# A nanobody against a sensory rhodopsin transducer

## The starting interface

The target is the sensory rhodopsin transducer of Aromatoleum aromaticum, and the binder is a 124-residue nanobody. The structures here are models, and every effect on binding comes from a computed interface score rather than an experiment.

Target sequence: MDPIGKRRWAIAEGYIPPSSPDASYELKSHEAACILNAGDRLAQIKITIFFTDREPAGPYLLTVPPRRTCHLRFDELDNPEPIPVNTPYSSVIESTVPVVVQHTRLDSRQAALALLTTIAYAD

Starting nanobody: QVQLVESGGGLVQPGGSLRLSCAASGFTVSKFLLAWFRQAPGKEREGVSWLSPSGRQRTYVDSVKDRFTISRHNANNTVYLQMNMLKPEDTAIYYCAALDPRAPFSDSYDKYYWGQGTQVTVSS

Backbone model:
């Protein structure tokens, strides 16, 4: 099978906003990479986080099974280290098989909620 | 030196349960991608489960999903596979495996460290 997607991706935007008080897990502020593996082989994913004024963090490893999707919250990355809140960052996402990557942010600091999403850059 | 030693295999009736253990040394289990693989007679070794270094993401192949659970215990540097509702098709040698996050990516599993395996037999 010749699956949709690419093996190298970047998200040039990244920022983890503070959550509103009492927000449920789904409504807490977060950044996410949505990773689609439409192929028939397991995807091994490596993420490297870049900052304006320090060396990159990572690598962060995860997997996505064949014919499945993964919604990774960047605020849940903590090994080797957590990504700081209130700090601009970017990410490079590599995969052992072709995947599709989409970026999403929910900002729930106000009751009106703010959501953005973009497709990541594929190389 | 990295070592992985599996235990807990054996003979079990269909529908039964087993818990596999994997004692790790030479690295910290919370820093590596952890996995269980199996190899049935006459078949290629196949991955069955993965646990991310963060411990937050678990991945299973469809044939074992909802029956098998991968876990680890950081204090004793041990990886586990809880196997429930076992079927004759689950009969295989089970291997504990680990991948250094800094290892180069490969389409094969040649960058993983491997245990020697433990036999699981589900009699029918």
């Amino acid at each position: 099978m010749d699956p949709i997607g690419k093996r190298r991706w970047a998200i040039a935007e990244g920022y983890i906003p503070p959550s509103s008080p009492d927000a449920s897990y789904e409504l807490k502020s977060h950044e996410a990479a949505c990773i689609l593996n439409a192929g028939d082989r397991l995807a091994q994913i490596k993420i490297t986080i870049f900052f304006t004024d320090r060396e990159p963090a990572g690598p962060y490893l995860l997997t996505v099974p064949p014919r499945r999707t993964c919604h990774l919250r960047f605020d849940e990355l903590d090994n080797p280290e957590p990504i700081p809140v209130n700090t601009p960052y970017s990410s490079v996402i590599e995969s052992t098989v072709p995947v599709v990557v989409q970026h999403t942010r929910l900002d729930s600091r106000q009751a009106a909620l703010a959501l953005l999403t973009t497709i990541a850059y594929a190389d | 030196q990295v070592q992985l030693v599996e235990s807990g295999g054996g003979l079990v009736q269909p529908g039964g349960s087993l818990r596999l253990s994997c004692a790790a040394s030479g690295f910290t289990v919370s820093k590596f991608l952890l996995a269980w693989f199996r190899q049935a007679p006459g078949k290629e070794r196949e991955g069955v489960s993965w646990l991310s270094p963060s411990g937050r993401q678990r991945t299973y192949v469809d044939s074992v999903k909802d029956r098998f659970t991968i876990s680890r215990h950081n204090a004793n540097n041990t990886v586990y596979l809880q196997m429930n509702m076992l079927k004759p098709e689950d009969t295989a040698i089970y291997y504990c495996a680990a991948l250094d996050p800094r290892a180069p990516f490969s389409d094969s599993y040649d960058k993983y460290y491997w245990g020697q395996g433990t036999q699981v037999t589900v009699s029918s």

Numbering runs sequentially along each chain, without an antibody scheme. The nanobody's CDR2 lies along the target strand from Leu61 to Thr63 and reaches target Glu76, Asp78 and Asn79, with CDR1 alongside. CDR3 covers the target strand from Gln44 to Lys46. Nanobody Asp107 forms salt bridges with target Arg7 and Arg41, and framework Asp62 forms one with target Arg68.

Mutations are always in the nanobody, and each mutant is built on and compared with the current lead, initially this design.

## CDR2 and its surroundings

Q: Ser52 in CDR2 grazes target Leu61 and Leu62, while Ser108 in CDR3 has no steady contact. What does Ser52Thr+Ser108Gly do?

A: It scores below the current lead and has no reliable pose. Threonine's extra methyl may crowd the strand, or glycine may loosen CDR3.

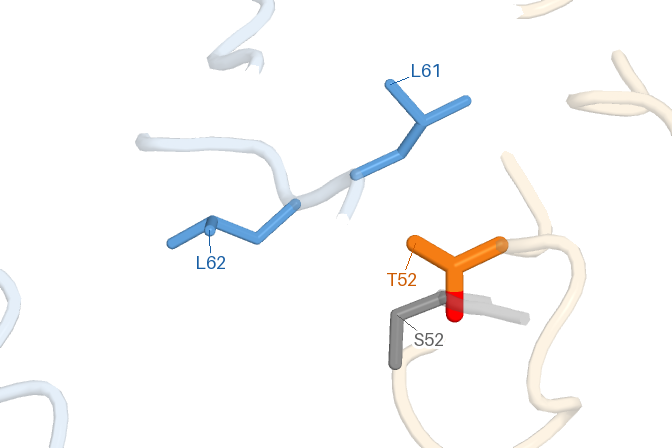
Ser52Thr beside target Leu61 and Leu62, with the old side chain gray, the new one orange and target residues blue. Here and below, any dashes link polar atoms that lie close in one sampled model; some don't hold up in repeat predictions, and the text doesn't count them.

Q: Lys31 in CDR1 brushes target Asn79. Thr59 in CDR2 hydrogen-bonds to target Thr63 and rests against it and Pro65. How does Lys31Met+Thr59Met fare?

A: The pair is predicted to be strongly deleterious, and its placement is uncertain. Methionine lacks threonine's hydroxyl, a plausible cost, though Lys31Met could contribute.

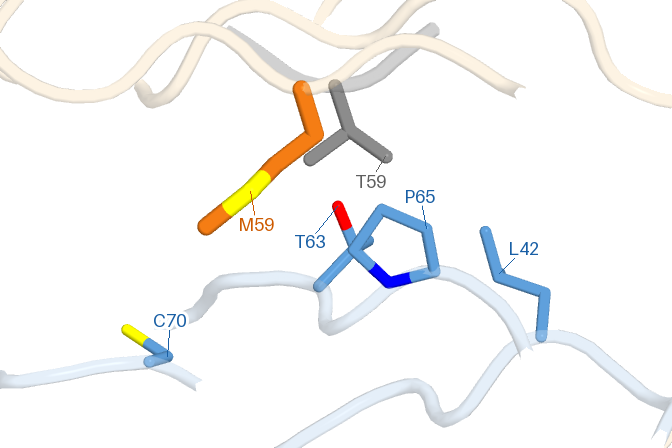
Thr59Met near target Leu42, Thr63 and Pro65.

Q: Glutamine can form hydrogen bonds too. Can Thr59Gln alone take over the contacts with target Thr63 and Pro65?

A: It scores far below the current lead, with no dependable pose. Polarity is apparently not enough: the site seems to need a short side chain that holds its hydroxyl close to the strand.

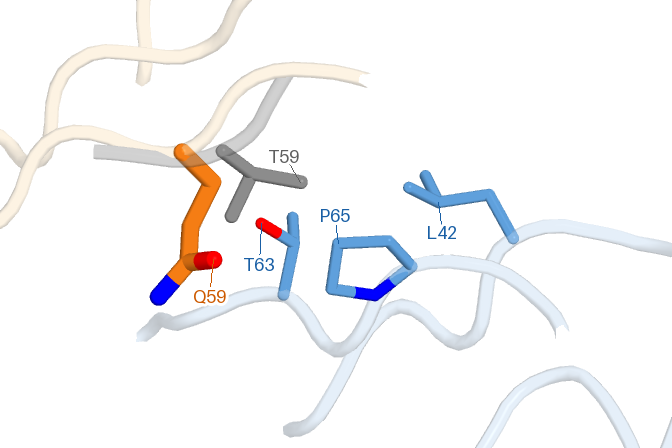
Thr59Gln near target Leu42, Thr63 and Pro65.

Q: Arg56 in CDR2 leans on target Glu76, hydrogen-bonds to its backbone and forms a salt bridge with Asp78. What about Arg56Ala+Thr59Pro, which also replaces the partner of target Thr63?

A: This mutant falls far below the current lead and cannot be placed with confidence. Alanine gives up the charge, while proline removes a hydroxyl and restricts the backbone. Either could matter.

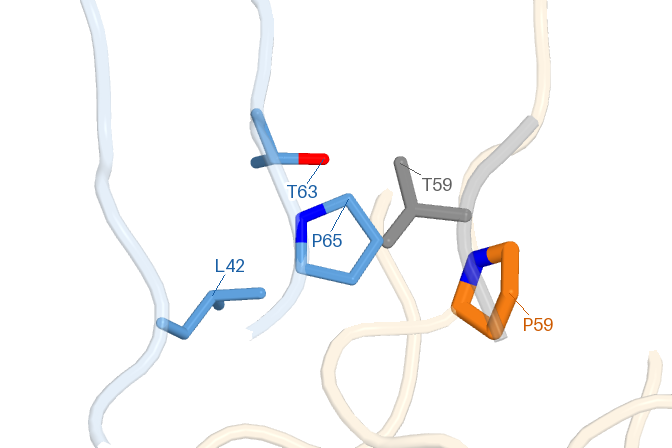
Thr59Pro near target Leu42, Thr63 and Pro65.

Q: What happens when Arg56His alone replaces the arginine facing target Glu76 and Asp78?

A: The mutation is predicted to be roughly neutral, so the current lead stays. Histidine only skims both acids, suggesting that arginine's bonds add little overall, perhaps because water competes for these charges.

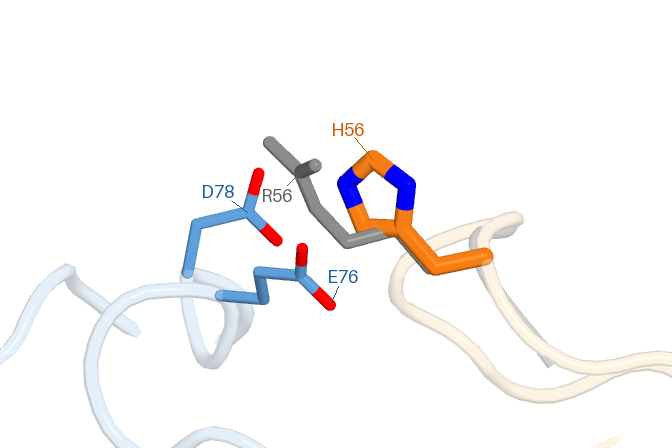
Arg56His beside target Glu76 and Asp78.

## The loops around target Leu61 and Lys46

Q: Pro101 in CDR3 sits against target Leu61. What does Pro101Tyr bring?

A: It scores below the current lead, and no clear pose emerges. Proline's compact ring may both fit against the leucine and hold the loop's shape, which a large, freely rotating aromatic side chain would not reproduce.

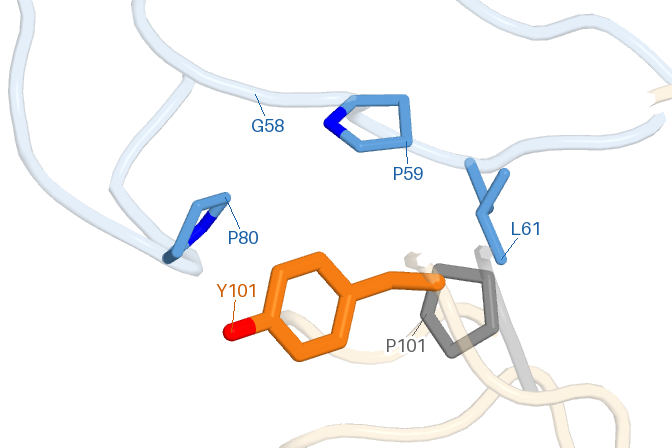
Pro101Tyr near target Pro59, Leu61 and Pro80.

Q: Pro53 in CDR2 touches target Leu61 and bonds through its backbone to Asn79. Phe105 in CDR3 contacts target Gln44, Ile45, Lys46, Leu61, Glu94, Ser95 and Thr96. How does Pro53Leu+Phe105Gly compare?

A: The prediction is strongly deleterious, without a trustworthy pose. Glycine leaves nothing to cover that patch, and losing proline may relax CDR2, but the two effects cannot be separated.

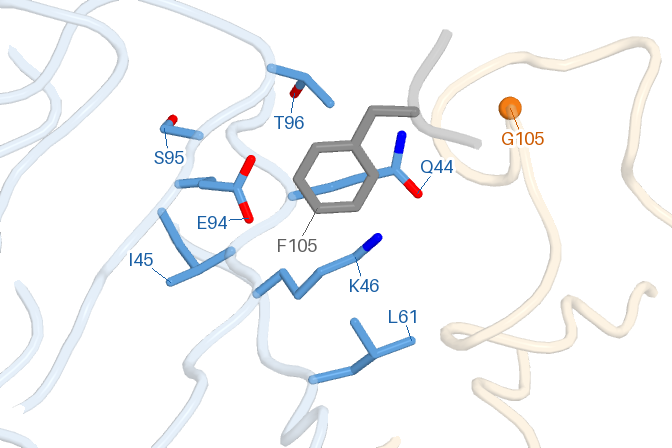
Phe105Gly laid onto the earlier design's pose, near target Gln44, Lys46 and Thr96.

Q: Ser52Ile+Phe105Tyr enlarges the serine beside target Leu61 and Leu62 and adds a hydroxyl to the ring by target Lys46. Where does it land?

A: It scores far below the current lead, with its docking unresolved. Both side chains grow, so crowding at either site is possible.

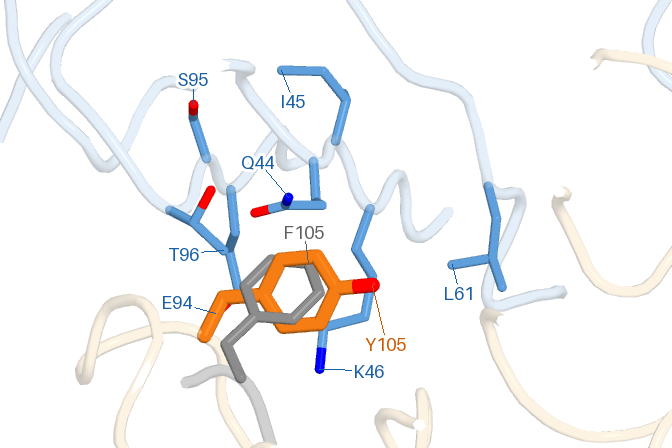
Phe105Tyr near target Gln44, Lys46 and Glu94.

Q: Ala103 in CDR3 just reaches target Lys46, much as Ser52 does target Leu61 and Leu62. What follows from Ser52Pro+Ala103Gln?

A: A strongly deleterious effect is predicted, and the model settles on no pose. Proline might distort CDR2, or glutamine might be too long for its space.

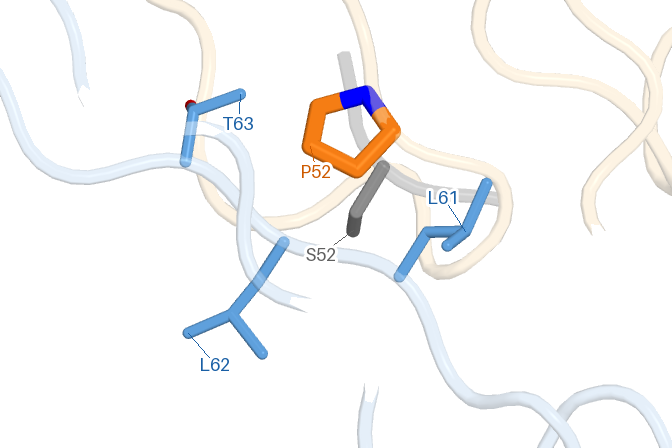
Ser52Pro beside target Leu61, Leu62 and Thr63.

Q: Phe105 spans the target patch from Gln44 and Lys46 to Leu61 and Thr96. What does Phe105Leu do by itself?

A: It scores far above the current lead and takes its place. Leucine contacts target Lys46, Glu94, Ser95 and Thr96, and the backbone of nanobody Pro101 gains a hydrogen bond to Lys46. A smaller hydrophobic side chain probably lets CDR3 settle better while still covering the nonpolar parts of these residues. Touching more residues need not mean fitting better.

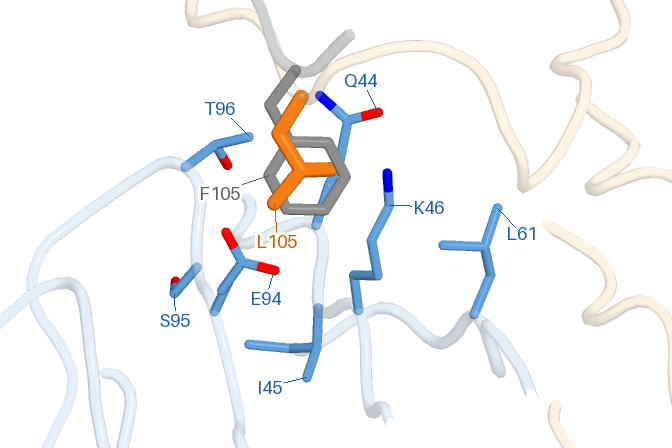
Phe105Leu among target Gln44, Lys46, Glu94, Ser95 and Thr96.

## CDR1 and the target strands

Q: With Leu105 carried forward, Ser30 in CDR1 bonds through its backbone to target Asn79, and Ser52 lightly meets target Leu61. What about Ser30Tyr+Ser52Phe?

A: The mutant scores far below the current lead and lacks a credible pose. Two large rings may overfill these sites. Every replacement of Ser52 so far has come with another mutation, so its need to stay small is only an inference.

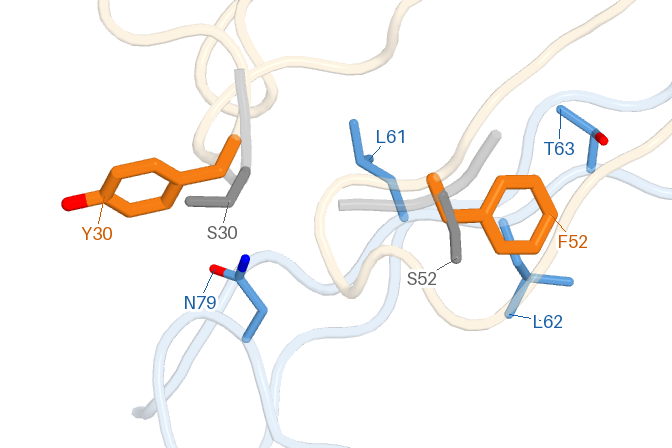
Ser30Tyr and Ser52Phe near target Leu61, Leu62, Thr63 and Asn79.

Q: Leu33 in CDR1 lies against target Leu61 and Thr63. Does its isomer, in Leu33Ile, behave any differently?

A: It is predicted to be strongly deleterious. The pose shifts, putting isoleucine against target Pro59 and Leu61. Nanobody Ser30 and Pro53 lose their backbone bonds to target Asn79, and Pro53 leaves target Leu61. New contacts, including nanobody Trp50 with target Gln44, do not compensate. Branching nearer the backbone probably changes how the whole face seats.

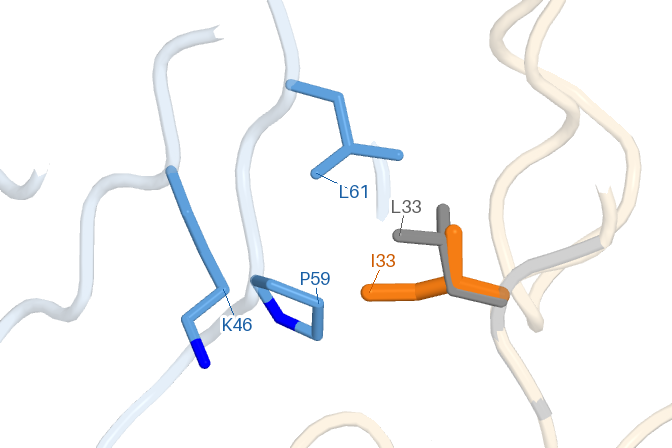
Leu33Ile near target Lys46, Pro59 and Leu61, with the old binder laid onto the new pose.

Q: Gln57 in CDR2 contacts target Leu62 and Thr63 and hydrogen-bonds to the Thr63 backbone. Tyr109 in CDR3 rests on target Gln44. How does Gln57Thr+Tyr109Thr do?

A: It drops far below the current lead, leaving the binding mode uncertain. Threonine may not reproduce the amide's bond to the strand, and removing the tyrosine ring may also cost packing.

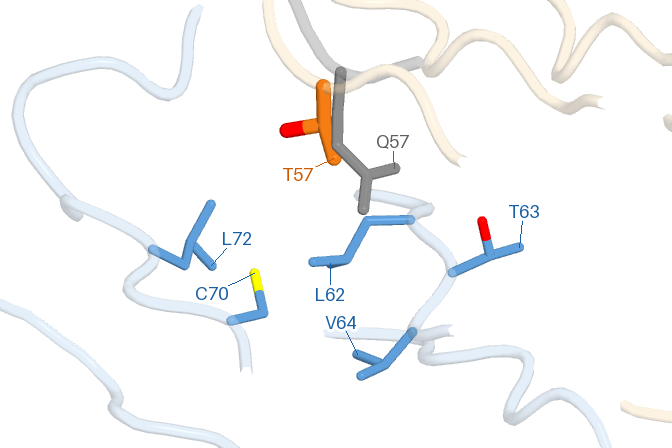
Gln57Thr near target Leu62, Thr63 and Val64.

## The CDR2 and CDR3 contacts

Q: Leu105 touches target Lys46, Glu94, Ser95 and Thr96. What does a positive charge do here, in Leu105Lys?

A: The predicted effect is strongly deleterious, and no firm pose is found. Although target Glu94 offers an opposite charge, repulsion from target Lys46 and the cost of burying a charge may outweigh it.

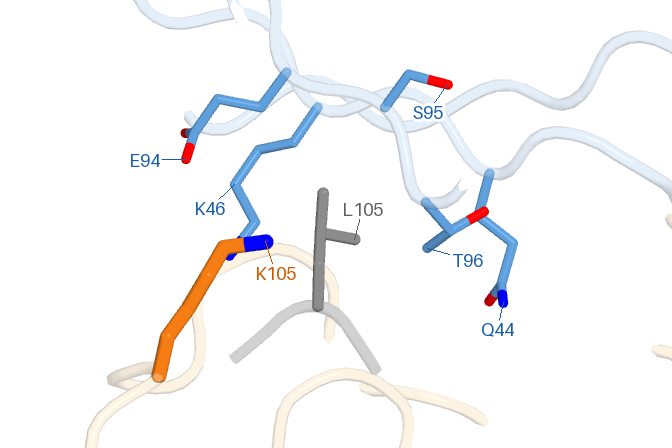
Leu105Lys laid onto the earlier design's pose, near target Lys46, Glu94 and Thr96.

Q: Thr59 still bonds to target Thr63 and touches Pro65. How does an aromatic ring, Thr59Phe, perform?

A: It scores far below the current lead, with no convincing placement. Phenylalanine adds bulk and removes the hydroxyl. Like the glutamine, methionine and proline mutants, it is consistent with a need for a small hydrogen-bonding side chain.

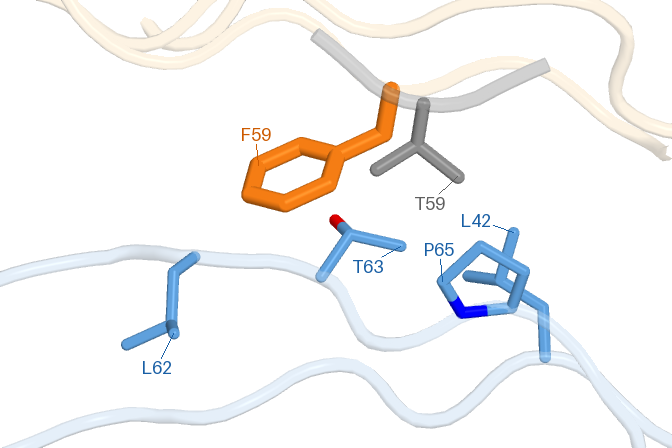
Thr59Phe near target Leu42, Thr63 and Pro65.

Q: Gln57 bonds to the backbone of target Thr63, and Ser106 in CDR3 grazes target Gln44 and Thr96. What comes of Gln57Asn+Ser106Thr?

A: The pair is predicted to be beneficial and becomes the current lead. Asn57 keeps the backbone bond and the contact with target Leu62, and adds a bond to the Thr63 side chain. Nanobody Thr59 gains a bond to the Thr63 backbone, although nanobody Leu99 eases off target Leu61, and Leu105 off target Glu94 and Ser95. Thr106 makes the same light contacts as serine. The shorter amide may draw CDR2 closer, but neither mutation is tested alone.

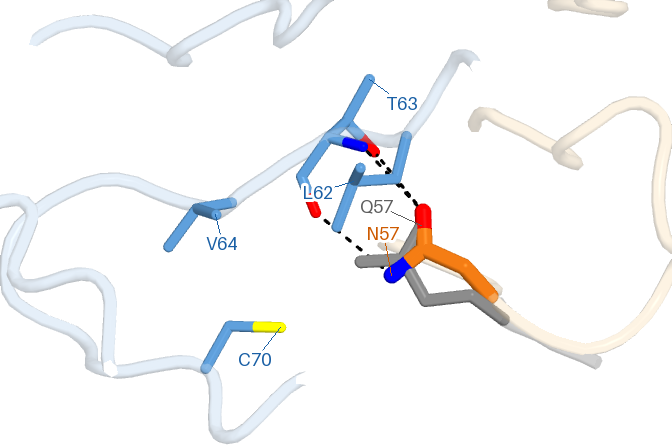
Gln57Asn beside target Leu62, Thr63 and Val64.

Q: Ser54 in CDR2 lightly meets target Asp78 and Asn79, and Leu99 in CDR3 brushes target Gln44 and Leu61. What does Ser54Asp+Leu99Arg do?

A: It scores far below the current lead and yields no reliable pose. Aspartate may be repelled by target Asp78, and arginine may be a poor neighbor for the hydrophobic Leu61.

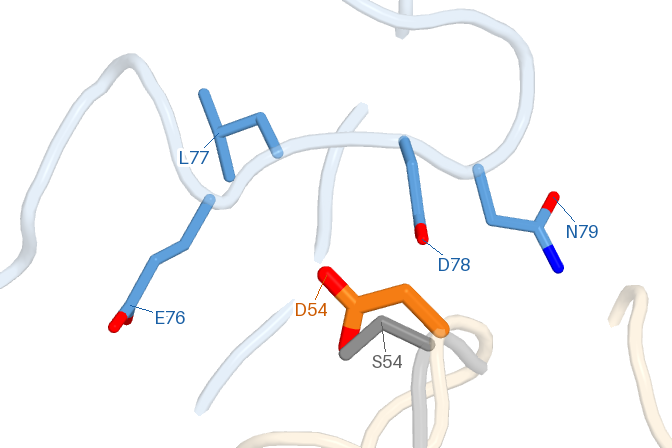
Ser54Asp near target Glu76, Asp78 and Asn79.

Q: Pro101 touches target Leu61 and bonds through its backbone to Lys46, while Ser54 sits by target Asp78 and Asn79. How does Ser54Trp+Pro101Ala fare?

A: It is predicted to be deleterious. Tryptophan reaches target Leu72, Glu76 and Leu77 and bonds to the Glu76 backbone, while nanobody Arg56 switches its salt bridge from target Asp78 to Glu76. Ala101 still touches target Leu61 but loses the Lys46 bond, and nanobody Thr59 loses its bond to the target Thr63 backbone. Those losses may outweigh the added surface.

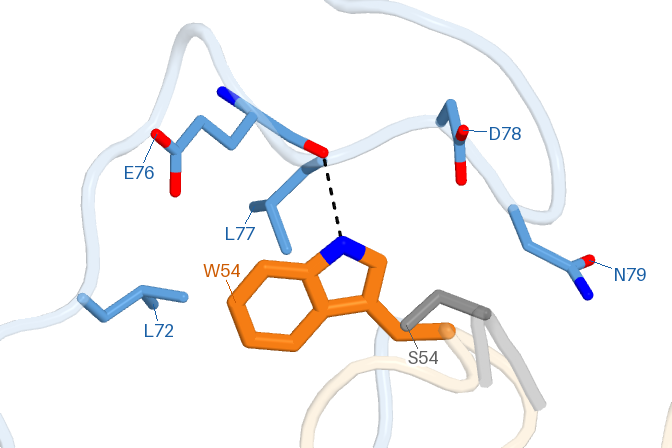
Ser54Trp near target Leu72, Glu76 and Leu77.

## What this target wants

The best design carries Gln57Asn+Phe105Leu+Ser106Thr. It scores far above the start, and its predicted interface is moderately confident.

Final nanobody: QVQLVESGGGLVQPGGSLRLSCAASGFTVSKFLLAWFRQAPGKEREGVSWLSPSGRNRTYVDSVKDRFTISRHNANNTVYLQMNMLKPEDTAIYYCAALDPRAPLTDSYDKYYWGQGTQVTVSS

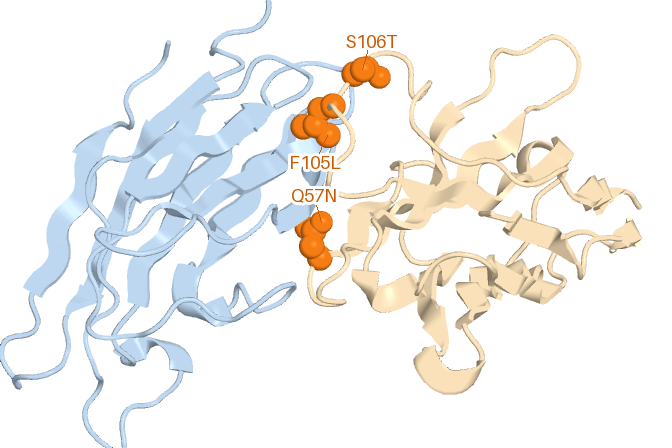
The final complex, with the target pale blue, the binder pale orange and the side chains that differ from the start as orange spheres.

The predictions favor short polar side chains facing target Thr63: threonine at nanobody position 59 and, with less certainty, asparagine at 57. In CDR3 they favor a medium-sized hydrophobic leucine at 105, against target Gln44, Lys46 and Thr96, and proline at 101, whose backbone bonds to target Lys46. Nanobody Leu33 appears to set the seating on target Leu61 and Thr63, while position 56 tolerates histidine in place of arginine.

The models argue against a longer or bulkier side chain at 59, lysine at 105, tyrosine at 101 and isoleucine at 33. Paired mutations also suggest keeping 52 and 54 small. Overall, the predictions favor close fit and well-placed hydrogen bonds along the target's strands over added bulk or charge.